Scientist: What surface does this nanobody cover on its target, the PTS glucose transporter subunit IIABC from Erysipelotrichales?

The target sequence, possibly a single domain, is: MDFKVNTRVKEVGSDAIGFVKENMILFFGDMAPEDLRQYCFILNSHELYEEIQSGDLLSIDGYVYTIEEVGSVANENFKNLGHITLHFQYDESEILGGSIYLKEPLTHELHKDSIIAVKSASMQDKS

The starting nanobody is: QVQLQESGGGLVQPGGSLRLSCAASGTGARIFTMGWYRQAPGKERELVASIFRESFIKYAESVEGRFTISRDNVKNTLYLQMNSLKPEDTAMYYCRDYDTLSWGQGTQVTVSS

Here is the predicted structure of the unmutated complex.
């Protein structure tokens, strides 16, 4: 399996784009409670085929980001609920438990049907 | 584990003020992306105020202008300043960490003459 995560944005919450200015993206599966749904990019699926780890590569519509840190409950919450918080341009040692942290700044806008994927960096060897 | 502990509730007369606190502790606990919720008896829980990261703040219409959400990163504590309290503000108030989805145990606010 080449992907740890391979999913698509089904719906964009009314306030979700506003958090991009804070270098932050919230994801949630389609079961998101009404009171949180407005803040999130809603995913059409949230299968986790393998645990997300530091060093993995996140891609959003082909733009690639390096995962630096993974919070202690991020994998569990993603697997169960599709819920995870992304923080871009990471430069801190303290991390939130439900979050993953990415080295690079966010370089484009997400939208409905954006493709979200996670792969291990070591899986790129195709000789 | 993330632990959230609310305090500062109590009995107050209409027009009065209270400040609620939500202290976060435990591994991976940090006041960062948080919300205050309330639940009156027999009613569904409702959002009161939320704060994301540095300054993205939202309020329910029913409390805007009267309530102020804030945080102290040094004390790792979320606050809700409640002014001009009304009987309809009577509820159990909860804080919630949006990152881990953890809830506090709640603090009771009762507004009554």
């Amino acid at each position: 399996m080449d992907f740890k995560v391979n999913t698509r944005v089904k719906e964009v919450g009314s306030d979700a784009i506003g958090f991009v200015k804070e270098n932050m993206i919230l994801f949630f599966g389609d079961m998101a409670p009404e009171d949180l749904r407005q803040y999130c990019f809603i995913l059409n699926s949230h299968e986790l085929y393998e645990e997300i780890q530091s060093g993995d590569l996140l891609s959003i519509d082909g733009y690639v980001y390096t995962i630096e840190e993974v919070g202690s409950v991020a994998n569990e919450n993603f697997k169960n609920l599709g819920h995870i918080t992304l923080h871009f341009q990471y430069d801190e040692s303290e991390i939130l438990g439900g979050s993953i942290y990415l080295k690079e700044p966010l370089t484009h806008e997400l939208h409905k049907d954006s493709i979200i994927a996670v792969k291990s960096a070591s899986m790129q060897d195709k000789s | 584990q993330v632990q959230l502990q609310e305090s500062g509730g109590g009995l107050v007369q209409p027009g009065g003020s209270l400040r609620l606190s939500c202290a976060a502790s435990g591994t991976g606990a940090r006041i960062f992306t948080m919300g205050w919720y309330r639940q009156a008896p027999g009613k569904e829980r409702e959002l009161v105020a939320s704060i994301f990261r540095e300054s993205f703040i939202k309020y329910a219409e029913s409390v805007e202008g009267r309530f102020t959400i804030s945080r102290d990163n040094v004390k790792n504590t979320l606050y809700l300043q409640m002014n001009s309290l009304k009987p309809e503000d009577t509820a159990m108030y909860y804080c919630r960490d949006y990152d881990t989805l953890s809830w506090g145990q709640g603090t009771q606010v009762t507004v009554s003459s």

Colleague: It covers helices carrying target F19, L36, Y39 and L81, strands carrying F28 and H83, and a loop around L96. Acidic E22, D35 and E94 accompany these largely nonpolar groups. All structures and binding effects here are model predictions, not experimental findings.

Scientist: The first round puts D99N in the binder's CDR3 loop. What happens?

Colleague: It ranks better and becomes the baseline, the design that further mutations build on. Asparagine keeps hydrogen bonds to target S99 and the G98 backbone but loses those to H83, T85 and G97. Shedding a partly buried charge may outweigh those losses.

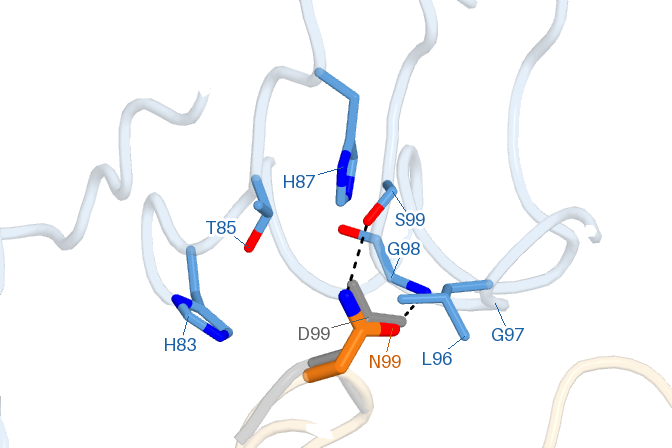
D99N beside target H83, T85, G98 and S99, with the old side chain gray, the new one orange and target residues blue. Here and below, any dashes link polar atoms that lie close in one sampled model; only those that persist from model to model count as bonds in the text.

Scientist: What about G28L in CDR1?

Colleague: It underperforms in silico, so glycine stays. Both residues only graze the target loop around I95, so the extra bulk finds little to grip.

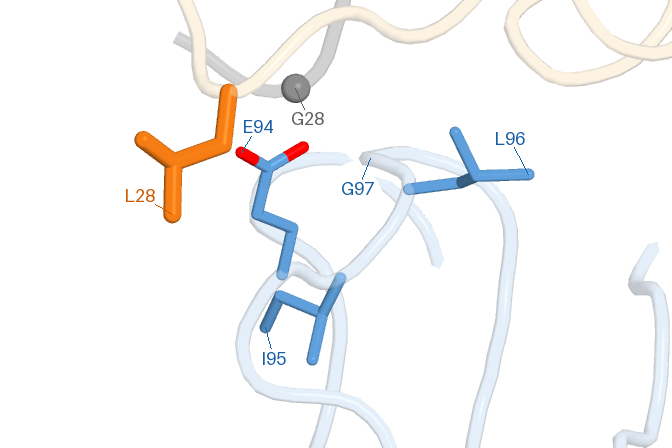
G28L near target E94, I95, L96 and G97.

Scientist: And F52I in CDR2?

Colleague: The variant is predicted to bind more weakly and is dropped. Isoleucine still rests against target F19 and Y39 but no longer reaches L26, which may matter on this baseline.

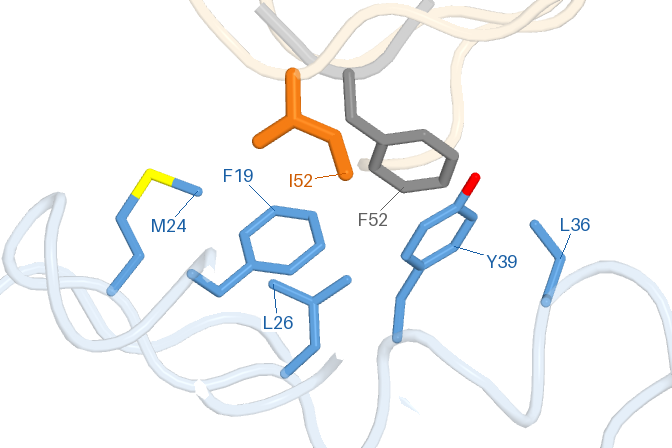
F52I with target F19, L26 and Y39.

Scientist: How do R53G and F56T in CDR2 fare alongside Y98I and L101M in CDR3?

Colleague: Together they outperform the baseline in silico, and all are carried forward. Flexible methionine adds target L36 and L81 to leucine's contacts with F28 and H83. Binder I98 preserves the packing against target L36 and the backbone hydrogen bond to H83. Meanwhile, glycine gives up a salt bridge to target E22, and threonine retains only F19 of phenylalanine's target partners. No single mutation can take the credit.

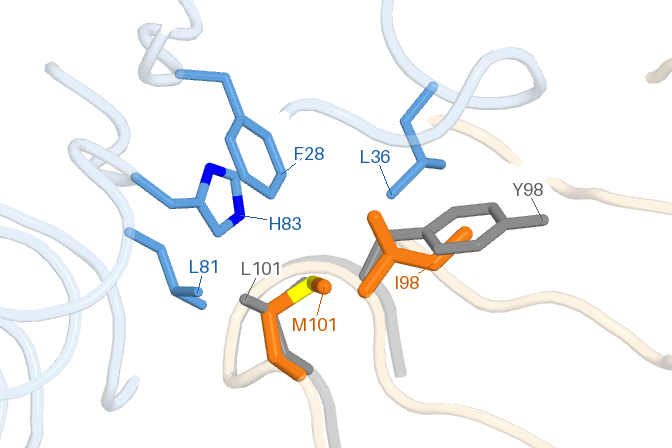
L101M and Y98I with target F28, L36, L81 and H83.

Scientist: What does F32T do in CDR1?

Colleague: It is expected to reduce affinity, so phenylalanine remains. The ring spans target M24 and L96, whereas threonine reaches only L96 and probably covers less nonpolar surface.

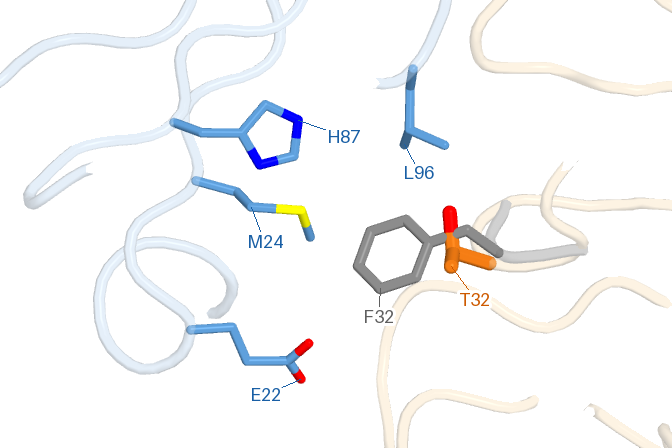
F32T near target M24, H87 and L96.

Scientist: And K58L in CDR2?

Colleague: That ranks far worse, and lysine stays. A salt bridge to target D15 is traded for packing against Y39, which suggests that the nonpolar contact is a poor substitute for the charge pair.

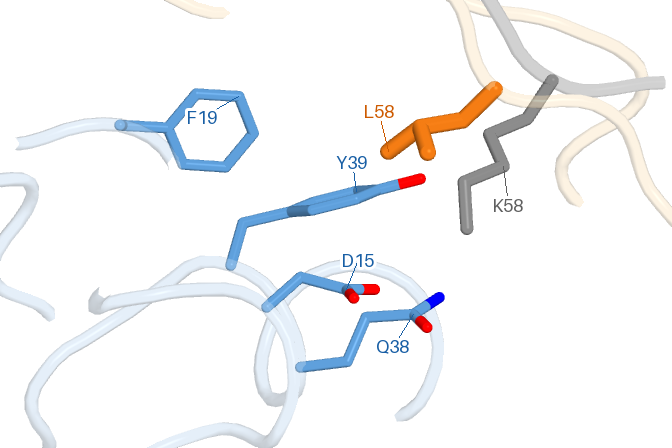
K58L with target D15, Q38 and Y39.

Scientist: This round combines F52L, E54S, N99D and M101L. What is the outcome?

Colleague: The set is predicted to be harmful and is discarded. Serine adds a hydrogen bond to target E22, and aspartate recovers its original network. However, binder L52 loses target L26, and binder L101 loses target L36 and L81. Reduced packing or the restored charge could be responsible.

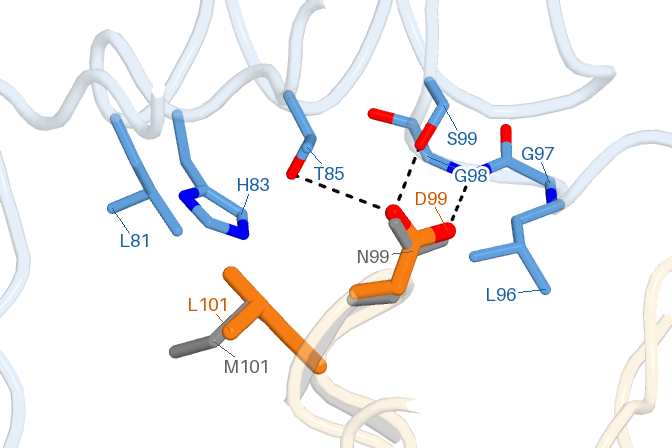
N99D and M101L with target L81, H83, T85 and S99.

Scientist: What if R30E reverses a charge in CDR1?

Colleague: Predicted binding weakens, so arginine is retained. Either side chain lies against target L96, but glutamate brings a negative charge close to target E94, where repulsion is plausible.

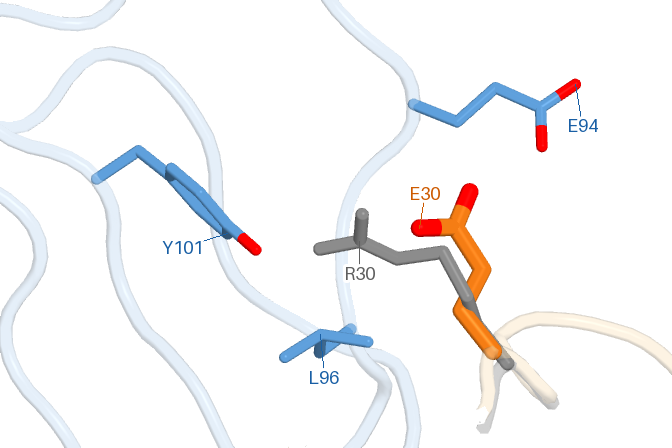
R30E beside target E94 and L96.

Scientist: How about G28Y, S55D, T56I and M101L together?

Colleague: They rank worse, leaving the baseline unchanged. Tyrosine packs against target I95 but loses glycine's backbone hydrogen bond with G97. In CDR2, aspartate replaces a hydrogen bond to target E22 with a nearby like charge, while isoleucine keeps the F19 contact. Leucine again lets go of target L36 and L81. Any of these could contribute.

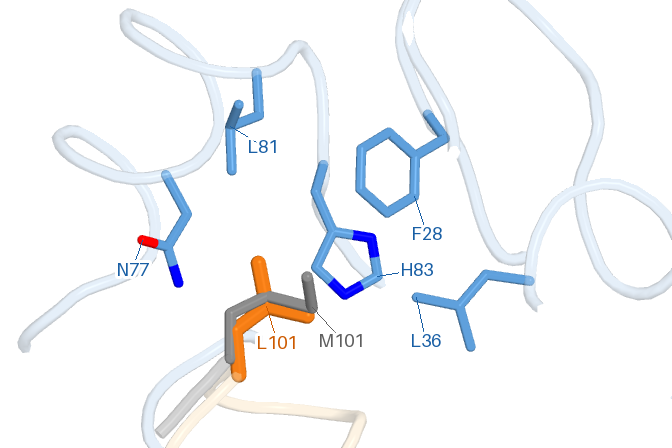
M101L with target F28, L36, L81 and H83.

Scientist: And the combination of R30Q, S50T, R96Y and N99V?

Colleague: It underperforms badly in silico and is set aside. In the baseline, binder R30 and N99 engage the target's L96 loop, while binder S50 and R96 only skim the surface. The variant cannot be placed reliably on the target, so there are no new contacts to interpret.

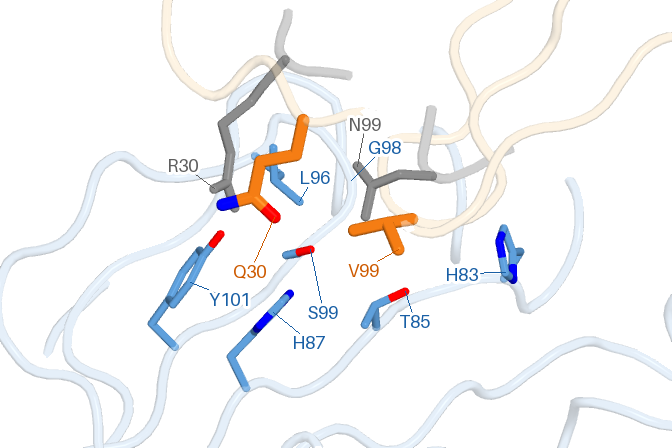
N99V and R30Q with target L96, G98 and S99.

Scientist: What does F52I do on the present baseline?

Colleague: Here it is predicted to bind more tightly, and it is kept. As before, isoleucine holds target F19 and Y39 and loses L26, so those contacts do not explain the reversal. The baseline has since acquired G53, T56, I98 and M101, and the nearby CDR2 changes may alter how isoleucine fits.

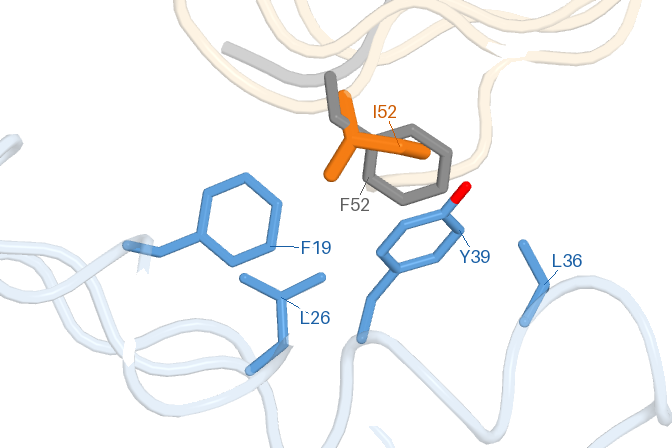
F52I among target F19, L26, L36 and Y39.

Scientist: How does T56I fare alone?

Colleague: It ranks far worse, so threonine stays. Both residues touch target F19, and binder K58 gains packing against target Y39, leaving the drop unexplained. The starting phenylalanine also touches F19, so merely reaching that ring says little.

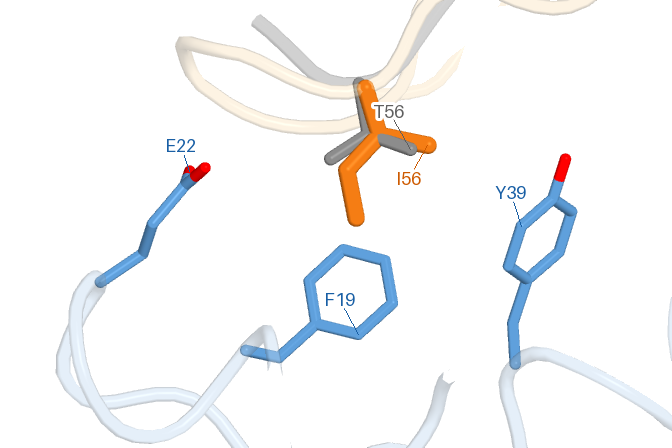
T56I near target F19, E22 and Y39.

Scientist: And adding a methyl group with G53A?

Colleague: That is expected to reduce affinity sharply and is not adopted. Alanine settles against target F19 and M24, which glycine hardly reaches, but neighboring binder E54 loses its backbone hydrogen bond and packing with target E22. Glycine may permit a loop shape that supports those contacts.

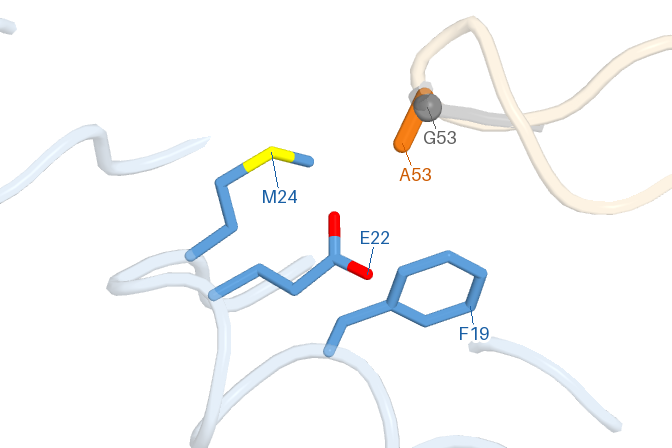
G53A with target F19, E22 and M24.

Scientist: Back in CDR3, what comes of N99R?

Colleague: Much weaker binding is predicted, so asparagine remains. Arginine stretches to target F19, T85 and H87, the hydrogen bonds to G98 and S99 disappear, and the nanobody shifts. The site seems ill suited to a long, charged side chain.

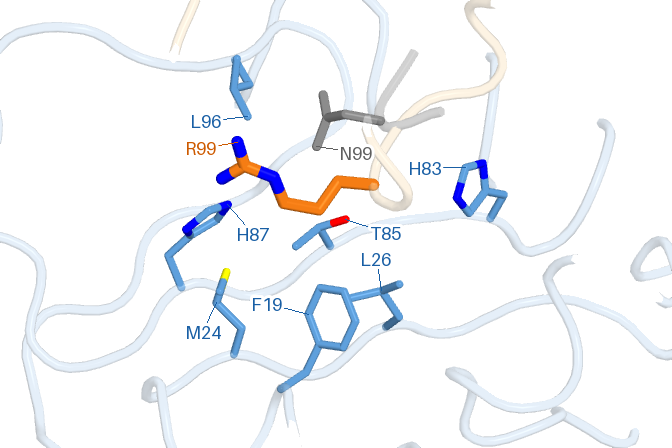
N99R with target F19, T85, H87 and L96.

Scientist: What about G28H in CDR1?

Colleague: It is predicted to be harmless, ranking about the same, and the baseline keeps glycine. Where glycine just brushes target I95, histidine contacts G71, S72, I95 and G97 and hydrogen bonds to the S72 and G97 backbones. The cost of stripping water from these groups may cancel the gain.

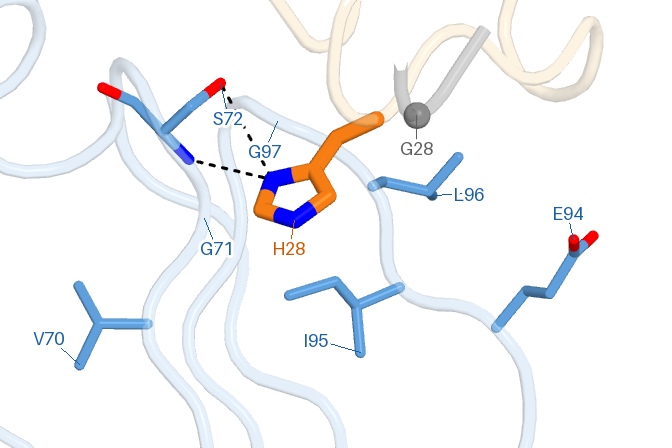
G28H beside target G71, S72, I95 and G97.

Scientist: And R30D?

Colleague: It underperforms in silico, and arginine stays. Contact with target L96 persists, so packing offers no clear cause. As with glutamate, an acid may be unwelcome near the target loop bearing E94.

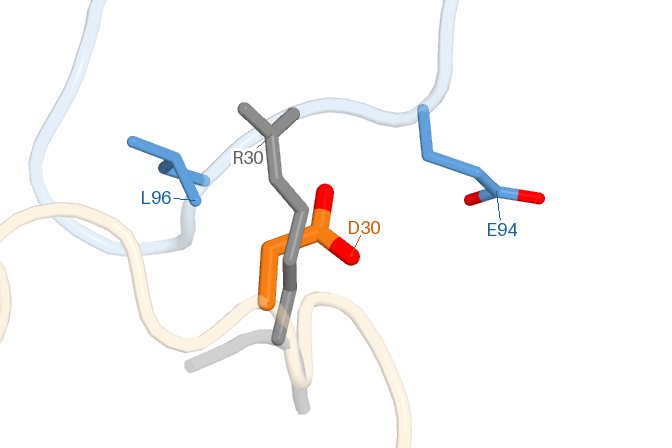
R30D near target E94 and L96.

Scientist: How does a round with G28P, I52Y, I98L and M101L turn out?

Colleague: It ranks far worse, and none is kept. Proline stays peripheral, binder Y52 adds target L26 and L36, and binder L98 keeps isoleucine's contacts. Binder L101 loses target L36 and L81. That loss recurs whenever methionine reverts, but other mutations always accompany it, so its share is uncertain.

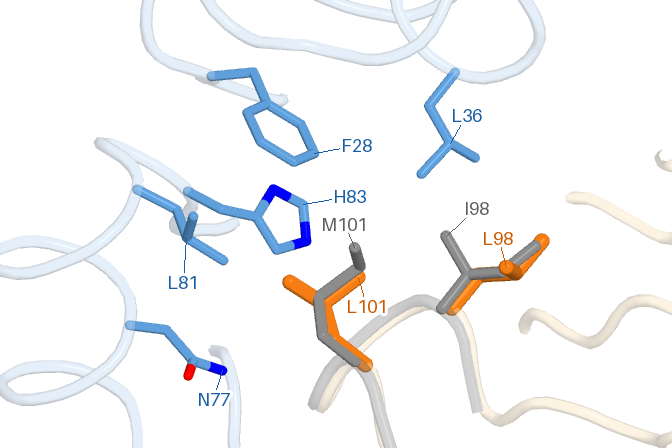
M101L and I98L with target F28, L36, L81 and H83.

Scientist: What about F32R, S55K, I98N and N99F?

Colleague: They are predicted to be very harmful together and are dropped. No dependable bound arrangement emerges. Polar groups replace the nonpolar ones facing target L96 and L36, and phenylalanine cannot make asparagine's side-chain hydrogen bonds, but these are only possible causes.

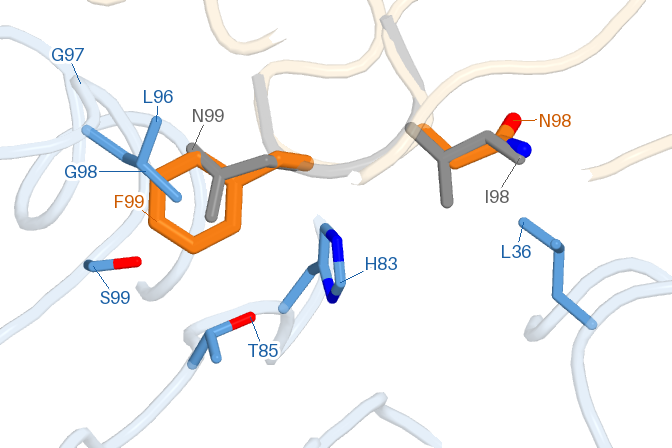
N99F and I98N, laid onto the baseline's pose, with target L36, H83, G98 and S99.

Scientist: Which design comes out best overall?

Colleague: The one carrying F52I, R53G, F56T, Y98I, D99N and L101M. It ranks far better than the start, with a confidently predicted interface.

Its sequence is: QVQLQESGGGLVQPGGSLRLSCAASGTGARIFTMGWYRQAPGKERELVASIIGESTIKYAESVEGRFTISRDNVKNTLYLQMNSLKPEDTAMYYCRDINTMSWGQGTQVTVSS

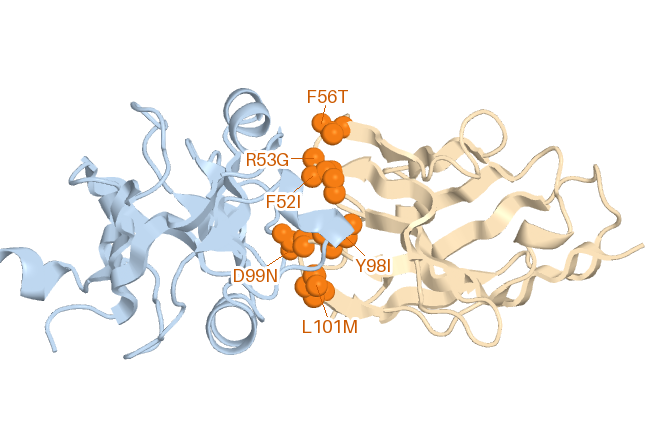
The final complex, with the target pale blue, the binder pale orange and side chains that differ from the start as orange spheres.

Scientist: So what does this target want from a binder?

Colleague: The predictions favor a CDR3 that combines nonpolar packing with neutral hydrogen bonding. Binder I98 and M101 cover the target patch of F28, L36, L81 and H83, though their benefit is never isolated. Binder T100 meets target V73 and N77. At binder position 99, compact, uncharged asparagine suits target G98 and S99 better than aspartate or arginine.

In CDR2, they favor modest side chains around target F19: threonine at 56, glycine at 53, and isoleucine at 52, which helps only after other mutations are in place. Elsewhere, they favor keeping binder R30 and aromatic F32 against target L96, and lysine at binder position 58, which can pair with target D15. Binder framework residues Y37 and L47 meet target D35.

They argue against acids at binder position 30, leucine at 28 or 58, threonine at 32, alanine at 53 and isoleucine at 56. Extra contacts alone are a poor guide, since the favored side chains appear to be those that match the local charge and fit the loop around them.